# Designing an antibody Fv against an acyl-homoserine-lactone synthase

The target was an acyl-homoserine-lactone synthase from Sphingomonadaceae, possibly a single domain of it: MIHITHGYALGDRAAATMFADRKRLFVDEMGWDVPVVADRYEIDQYDGPDATYIIARDADGDHIGSLRLLPTLGPHILGDLFPMLTGGAVPRGAAIREATRLCLPTRFDAAERTLLRNRLISAMVDHALDAGITTLTGVVSRAFRDKLMRMGWRGTPLGPPAPIGEMELAAFRIEIDAATPALLAATGIYVPATITAAAPVAVAA

The starting Fv, numbered sequentially along each chain, was: VH: QVQLVQSGAEVKKPGASVKVSCKASGYDFIYFFMHWVRQAPGQGLEWMGEIDPYDGETNYNEKFKSRVTMTRDTSTSTVYMELSSLRSEDTAVYYCARTDVQPYFDLWGQGTTVTVSS VL: DIQMTQSPSSLSASVGDRVTITCRASQGIYFALAWYQQKPGKAPKLLIYSTKSLQTGVPSRFSGSGSGTDFTFTISSLQPEDIATYYCQQYRKTPLTFGQGTKLEIK

Predicted structure:
Amino acid sequence: MIHITHGYALGDRAAATMFADRKRLFVDEMGWDVPVVADRYEIDQYDGPDATYIIARDADGDHIGSLRLLPTLGPHILGDLFPMLTGGAVPRGAAIREATRLCLPTRFDAAERTLLRNRLISAMVDHALDAGITTLTGVVSRAFRDKLMRMGWRGTPLGPPAPIGEMELAAFRIEIDAATPALLAATGIYVPATITAAAPVAVAA
Amino acid sequence: QVQLVQSGAEVKKPGASVKVSCKASGYDFIYFFMHWVRQAPGQGLEWMGEIDPYDGETNYNEKFKSRVTMTRDTSTSTVYMELSSLRSEDTAVYYCARTDVQPYFDLWGQGTTVTVSS
Amino acid sequence: DIQMTQSPSSLSASVGDRVTITCRASQGIYFALAWYQQKPGKAPKLLIYSTKSLQTGVPSRFSGSGSGTDFTFTISSLQPEDIATYYCQQYRKTPLTFGQGTKLEIK
């Protein structure tokens, strides 16, 4: 079951298990140099009330996959850390969100992760249409950008790939409109899903 | 009301043990870590360890690991900290405090004074 | 273990003054730093988390800044009720550690 939240509430089991899975994947397995708290959770400076989280949960409410959307009018990864990937022309706007932290835990096999990825992408597109988001941007590996460009939606590179540390990173933009679900369906990506949206819950005094 | 309520003050002799309780109310007990932090008279704050009430797993500061035991009772939303082989330098106020995923302490108990004297 | 060193250990200031307290970590802690206020006989009260985020209900005269190893806590205009001891705390790694405290008095 996929849920979409703005920020995360204190004591949210799905958020806690998401941050633990992000640490396991991005830090332990992939070796990213990103912030870790309590030696346990991958939480960076962009996590908080301005972030939108799209989270898939199992029957126990534990995280099984997720991604994070950041507003582009404020601090975000492409603008703050990797503007060179665009030649300095970083997309910014009220209808533009940066898609980040696609987390597909490797405890699931490749077929399961592909299905989960497609469900998360589909939920992100449905959310974007509902929220008036017309553009998604992001920074990913060169290989994953190539996959995104083949999914049928209206994606364009924002610049050539560049070596950054031990990785080759590349930036993209994707235009979202009413045709996007059909374009993704034509390549087998789009999966209609029931999405339960929830507003962030304020912490009790 | 969201609160942590601790058991009352204790006076102990060297070599004894003390068990302090911390009862949570007004929030979902098993989804927050519980920590113990102590403060000797006129001194700063010292982290002793934590327990995850969800499964009872603990992580102790190495300084206390041989003498401290933390437990919880989910039916009463209560955490216990037991410190054995007490010494005079264990005289302190002992606080419970909760955290979510980032271990900054947004809610504290009122503190329990433990006095160890011969 | 990560040691946290606060400076100064004590200070005295007048109402309305700008007050600055610094905290240095013995190794990088990213943004994982909190600031607490403690009044005599009371538990500490969280003021700031994640280096610069104000806890709900904390007056805007309190602020934090820094990154990595060097952090600053500021009271923009000191008020009489701000008499307390202030602590920084890192939460990058266990054991969680606090600075030794800064006692703030009003002249």

All structures and binding effects here were model predictions, and experiments might show otherwise.

## The heavy chain at target Leu10 to Arg13

Round 1 combined the heavy-chain mutations p.Tyr31Thr/p.Asp100Arg. Tyr31, in CDR-H1, had rested against target Gly11 and Arg13, while Asp100, in CDR-H3, had touched target Leu10 and hydrogen-bonded to the Gly11 backbone. For this variant, the interface was predicted to bind far worse than in the parent, the best design so far. No reliable pose emerged. Arginine could not accept a hydrogen bond as aspartate had, and threonine offered less surface than tyrosine, but their effects could not be separated.

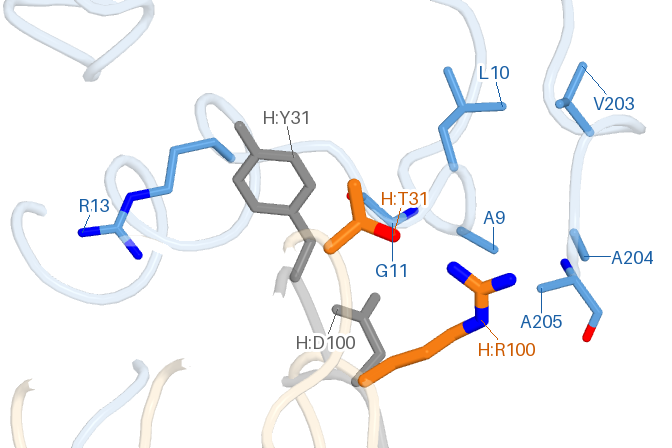
Heavy-chain p.Tyr31Thr/p.Asp100Arg near target Leu10, Gly11 and Arg13, with old side chains gray, new ones orange and target residues blue. Here and below, any dashes link polar atoms that lie close in one sampled model; a bond that most other predictions lack is treated as absent in the text.

Round 2 assessed heavy-chain p.Phe32Asn, replacing a CDR-H1 ring that lay against target Leu10 and Gly11. The binder was predicted to underperform the parent by a wide margin. Its placement became uncertain, probably because a small polar amide made a poor cover for this nonpolar patch.

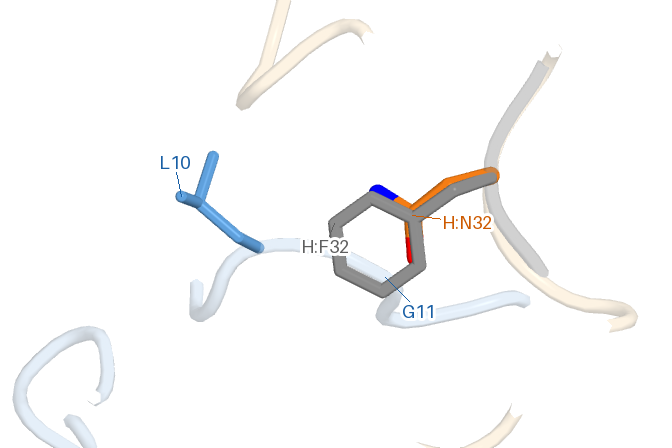
Heavy-chain p.Phe32Asn laid onto the parent's pose, beside target Leu10 and Gly11.

## Light-chain position 31 and heavy-chain position 101 around target Ile43

Round 3 introduced light-chain p.Phe31Tyr in CDR-L1, where phenylalanine had contacted target Pro35, Ile43 and Asp44. The predicted grip on the target tightened, and the variant became the parent. Tyrosine kept those contacts, reached target Val37 and hydrogen-bonded to the Ile43 backbone. Light-chain Tyr30 also gained a bond to the target Val34 backbone, while heavy-chain Val101 lost touch with target Phe19. The likely benefit was a hydroxyl that satisfied a backbone group without sacrificing the ring's packing.

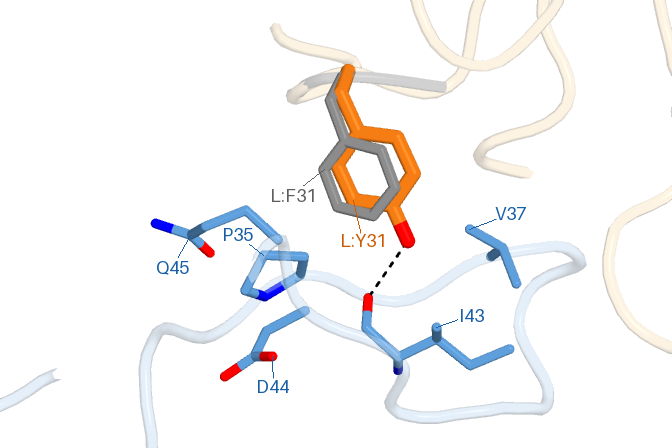
Light-chain p.Phe31Tyr among target Pro35, Val37, Ile43 and Asp44.

Round 4 tried light-chain p.Tyr31Ile, exchanging that same ring and its bond to target Ile43 for a branched hydrocarbon. Predicted binding was much lower, and the model found no dependable pose. Hydrophobicity alone seemed insufficient: isoleucine lacked both the hydroxyl and the flat face that phenylalanine and tyrosine had presented near target Pro35.

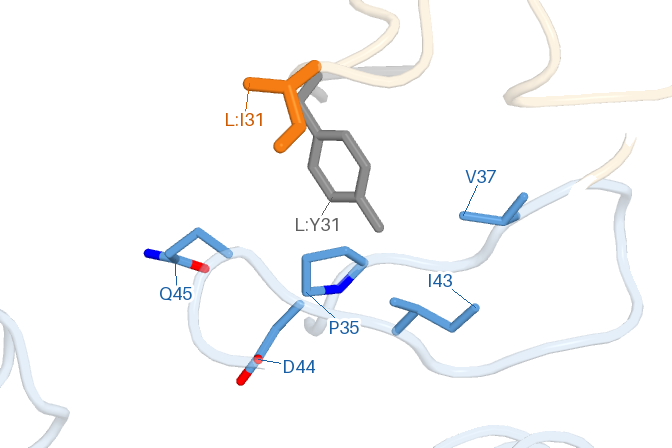
Light-chain p.Tyr31Ile among target Pro35, Val37, Ile43 and Asp44.

Round 5 made heavy-chain p.Val101Tyr in CDR-H3. Valine had nestled among target Ala16, Tyr41 and Ile43. The interface was predicted to bind far worse. Tyrosine kept those neighbours and added target Tyr8 and Phe19, but light-chain Tyr31 lost its packing against target Ile43 and Asp44, and light-chain Arg92 lost its bond to the target Val36 backbone. The bulky ring probably pushed the partners out of register, gaining local contact at the light chain's expense.

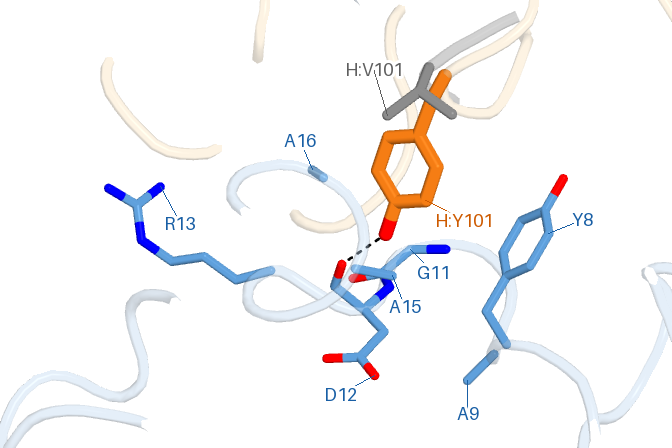
Heavy-chain p.Val101Tyr near target Tyr8, Arg13 and Ala16.

## CDR-L1 at target Asp33 to Pro35

Round 6 assessed light-chain p.Tyr30Glu. Tyr30 had hydrogen-bonded to target Asp33 and the Val34 backbone while lying along Val34 and Pro35. The binder was predicted to fall far short of the parent. It had no trustworthy pose, plausibly because the mutation removed both a ring and a hydrogen-bond donor and brought negative charge close to target Asp33.

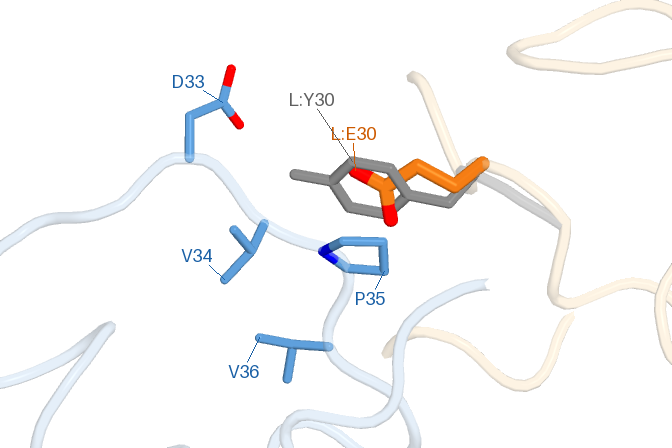
Light-chain p.Tyr30Glu laid onto the parent's pose, beside target Asp33, Val34 and Pro35.

Round 7 paired heavy-chain p.Asp100Glu with light-chain p.Tyr30Asp. The old residues had engaged target Leu10 and Gly11, and target Asp33 to Pro35, respectively. The modelled grip loosened sharply, and the complex could not be placed with confidence. Another acid facing target Asp33 fitted the explanation from round 6, although the longer side chain at heavy-chain position 100 might also have disturbed the bond to target Gly11.

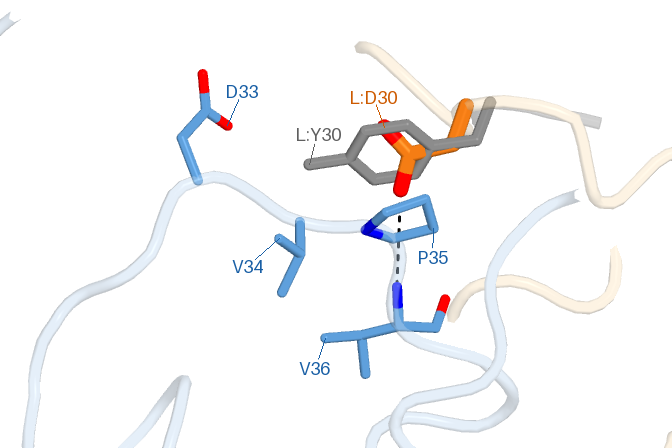
Light-chain p.Tyr30Asp beside target Asp33, Val34 and Pro35.

## The heavy chain near target Arg40, Leu10 and Arg13

Round 8 tested heavy-chain p.Glu50His in CDR-H2. Glu50 had no persistent target contact in this parent, though it had formed a salt bridge with target Arg40 in the starting design. Predicted binding was far lower, with no reliable pose. The parent's contacts did not explain this. Glutamate might still have balanced the charge of Arg40 or supported the neighbouring binder loops.

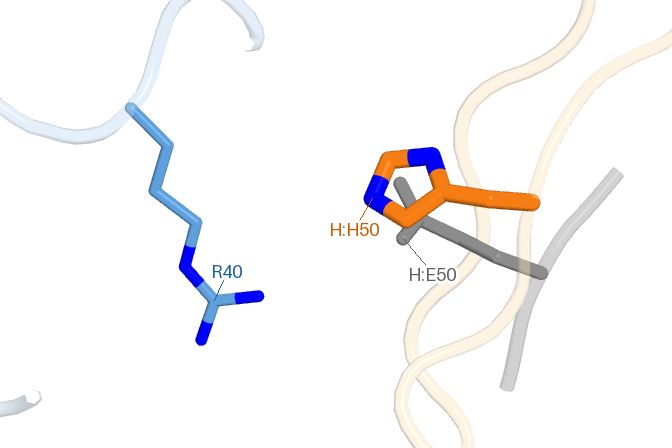
Heavy-chain p.Glu50His near target Arg40.

Round 9 made heavy-chain p.Asp106Asn, at a CDR-H3 residue that only grazed target Leu10. The interface was predicted to bind about the same, and the parent was retained. Asparagine made no lasting target contact, and light-chain Arg92 lost its bond to the target Val36 backbone. The charge at this peripheral position apparently mattered little.

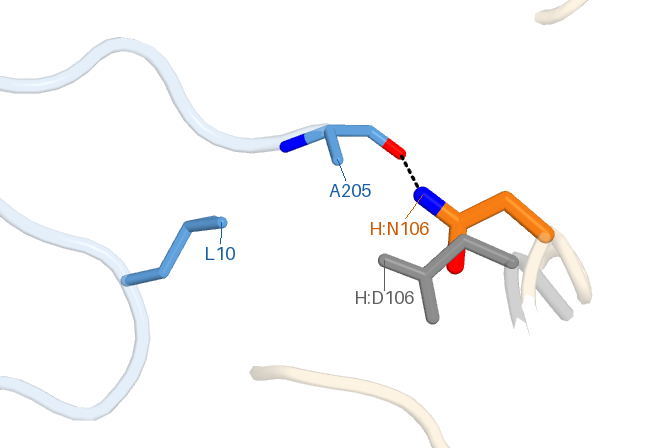
Heavy-chain p.Asp106Asn near target Leu10 and Ala205.

Round 10 assessed heavy-chain p.Phe32Trp, enlarging the ring over target Leu10 and Gly11. The binder was predicted to perform like the parent, so the mutation was not kept. Tryptophan covered the same residues. Taken with the asparagine result, this suggested that the patch needed a sizeable nonpolar face but offered no reward for extra area.

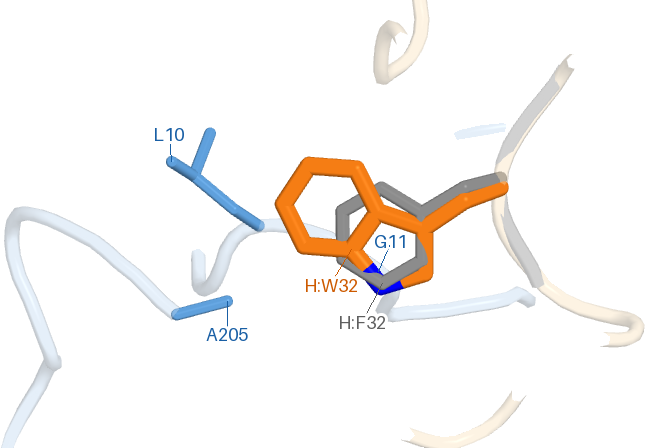
Heavy-chain p.Phe32Trp beside target Leu10, Gly11 and Ala205.

Round 11 introduced heavy-chain p.Tyr31Asn, where the ring had leaned on target Gly11 and Arg13. The predicted grip neither tightened nor loosened appreciably, and tyrosine stayed. Asparagine gave up Arg13 but still touched Gly11 and hydrogen-bonded to its backbone. The new bond perhaps offset the lost packing; in any case, a ring was not essential here.

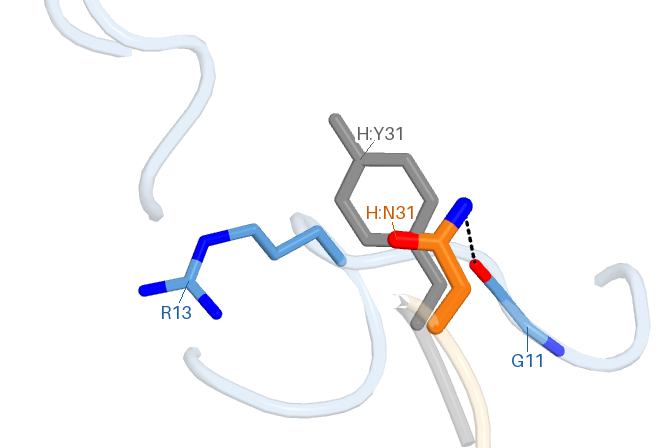
Heavy-chain p.Tyr31Asn beside target Gly11 and Arg13.

Round 12 tried heavy-chain p.Tyr54Leu in CDR-H2, where tyrosine had lain against the helical target residue Arg13. Computed binding was much lower. Leucine only brushed the arginine. An aromatic face can attract a guanidinium group through a cation–π interaction, which an aliphatic side chain cannot offer, and that difference might have accounted for the drop.

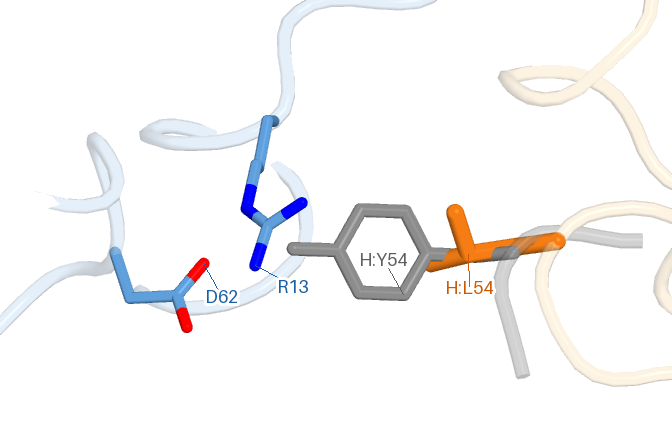
Heavy-chain p.Tyr54Leu near target Arg13 and Asp62.

Round 13 put a polar amide in place of the same ring on target Arg13, with heavy-chain p.Tyr54Gln. The interface was predicted to bind far worse. Glutamine scarcely reached Arg13, and heavy-chain Tyr31 lost that contact too, although heavy-chain Val101 regained target Phe19. Since neither a nonpolar nor a polar substitute sufficed, the shape and reach of the ring seemed to matter.

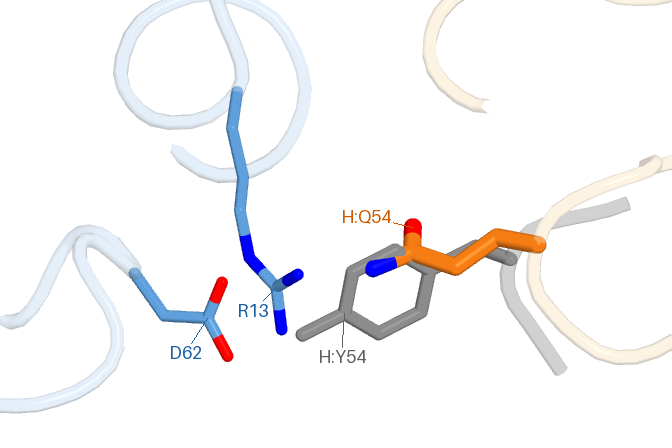
Heavy-chain p.Tyr54Gln near target Arg13 and Asp62.

## Both chains along the target loop from Val36 to Tyr41

Round 14 assessed heavy-chain p.Phe33Tyr/light-chain p.Arg92His. Phe33, in CDR-H1, had rested on target Arg40 and Tyr41. Arg92, in CDR-L3, had contacted target Val36 and bonded to its backbone, paired backbone to backbone with Ala38 and Asp39, and formed a salt bridge with Asp39. The binder was predicted to outperform the parent, and both mutations were carried forward.

Heavy-chain Tyr33 kept its packing and added hydrogen bonds to target Arg40 and Tyr41. Light-chain His92 preserved everything but the salt bridge, while light-chain Thr94 began bonding to target Asp39 through both backbone and side chain. The richer hydrogen-bond network probably outweighed the lost charge pair, but neither mutation could be credited alone.

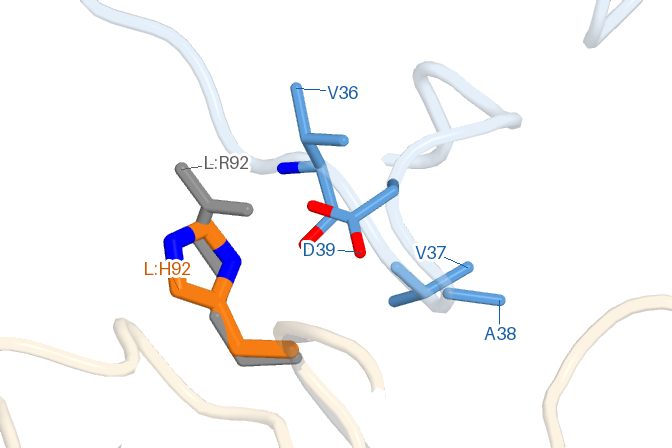
Light-chain p.Arg92His alongside target Val36, Val37, Ala38 and Asp39.

Round 15 combined heavy-chain p.Tyr31Thr/light-chain p.Tyr91Lys. The heavy-chain tyrosine had touched target Gly11 and Arg13; the light-chain one, in CDR-L3, had covered target Val37 and shared a backbone hydrogen bond with Ala38. The predicted grip loosened greatly, leaving no credible pose. Charged lysine was probably a poor partner for Val37. However, the threonine had also been present in round 1 and was never tested alone, so it remained a possible cause.

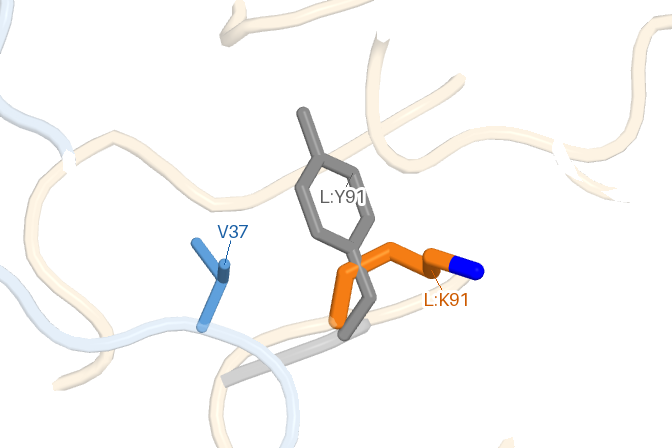
Light-chain p.Tyr91Lys laid onto the parent's pose, beside target Val37.

Round 16 made heavy-chain p.Pro103Phe in CDR-H3, where proline had touched only target Ala38. Predicted binding was higher, and this variant became the parent. Phenylalanine spanned target Val37, Ala38 and Arg40, while heavy-chain Tyr33 ceased packing against Arg40. The ring likely filled space that proline had left open. Unlike the enlargement at heavy-chain position 101, it did so without costing light-chain contacts.

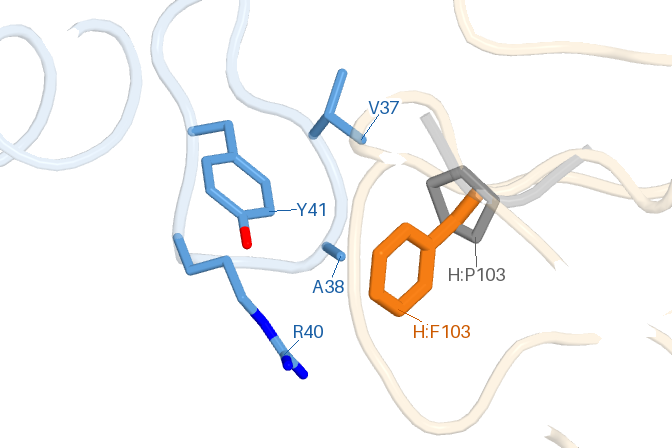
Heavy-chain p.Pro103Phe beside target Val37, Ala38, Arg40 and Tyr41.

## CDR-H2 at target Arg13 and CDR-L1 at target Ile43

Round 17 paired heavy-chain p.Tyr54Ser/light-chain p.Tyr31Lys. In this parent, Tyr54 both lay against and hydrogen-bonded to target Arg13, while light-chain Tyr31 contacted target Pro35, Ile43 and Asp44 and bonded to the Ile43 backbone. The interface was predicted to bind worse, and the parent stood. Neither serine nor lysine held a stable target contact. This agreed with the earlier results of removing either ring, though the loss could not be divided between them.

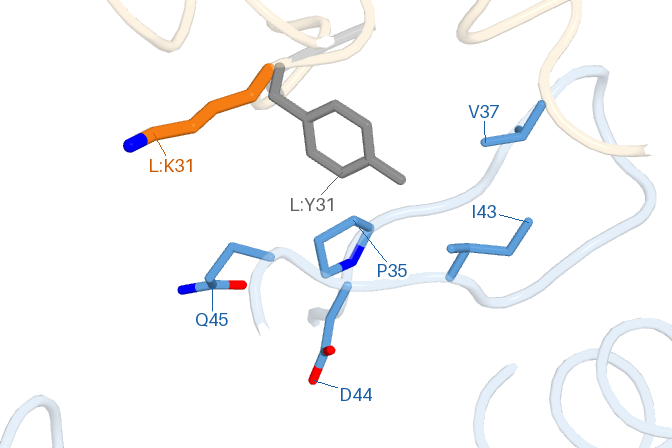
Light-chain p.Tyr31Lys near target Pro35, Val37, Ile43 and Asp44.

## The interface as a whole

The best design came from round 16 and carried heavy-chain p.Phe33Tyr/p.Pro103Phe and light-chain p.Phe31Tyr/p.Arg92His. It was predicted to bind far better than the starting Fv, with a confidently modelled interface.

Its sequence was: VH: QVQLVQSGAEVKKPGASVKVSCKASGYDFIYFYMHWVRQAPGQGLEWMGEIDPYDGETNYNEKFKSRVTMTRDTSTSTVYMELSSLRSEDTAVYYCARTDVQFYFDLWGQGTTVTVSS VL: DIQMTQSPSSLSASVGDRVTITCRASQGIYYALAWYQQKPGKAPKLLIYSTKSLQTGVPSRFSGSGSGTDFTFTISSLQPEDIATYYCQQYHKTPLTFGQGTKLEIK

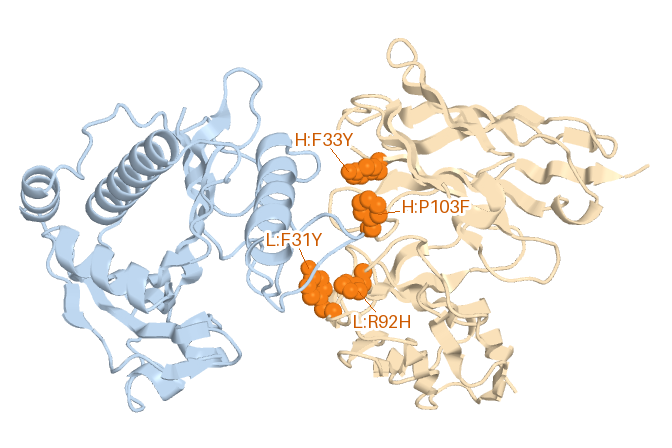
The whole final complex, with the target pale blue, the binder pale orange and side chains differing from the start as orange spheres.

The predictions favored aromatic side chains over much of this largely loop-built site. On the heavy chain, these were Phe or Trp at position 32 for target Leu10 and Gly11, Tyr54 for target Arg13, and Phe103 for target Val37, Ala38 and Arg40. On the light chain, they were Tyr30 for target Asp33 to Pro35 and Tyr31, whose hydroxyl could reach the target Ile43 backbone. The models also favored a compact Val101 and an acidic Glu50 on the heavy chain, the latter again forming a salt bridge with target Arg40 in the best design.

Heavy-chain Tyr33 and light-chain His92 were favored as a pair, supporting hydrogen bonds along target Val36 to Tyr41. Heavy-chain Asp100 and light-chain Tyr91 appeared worth keeping, though neither was mutated alone. Heavy-chain positions 31 and 106 each tolerated asparagine.

The predictions argued against an acid facing target Asp33, a bulky ring at heavy-chain position 101, and non-aromatic replacements at heavy-chain positions 32 and 54 or light-chain positions 30 and 31. They favored keeping those rings and adding hydrogen bonds or bulk only where the rest of the interface could stay in place.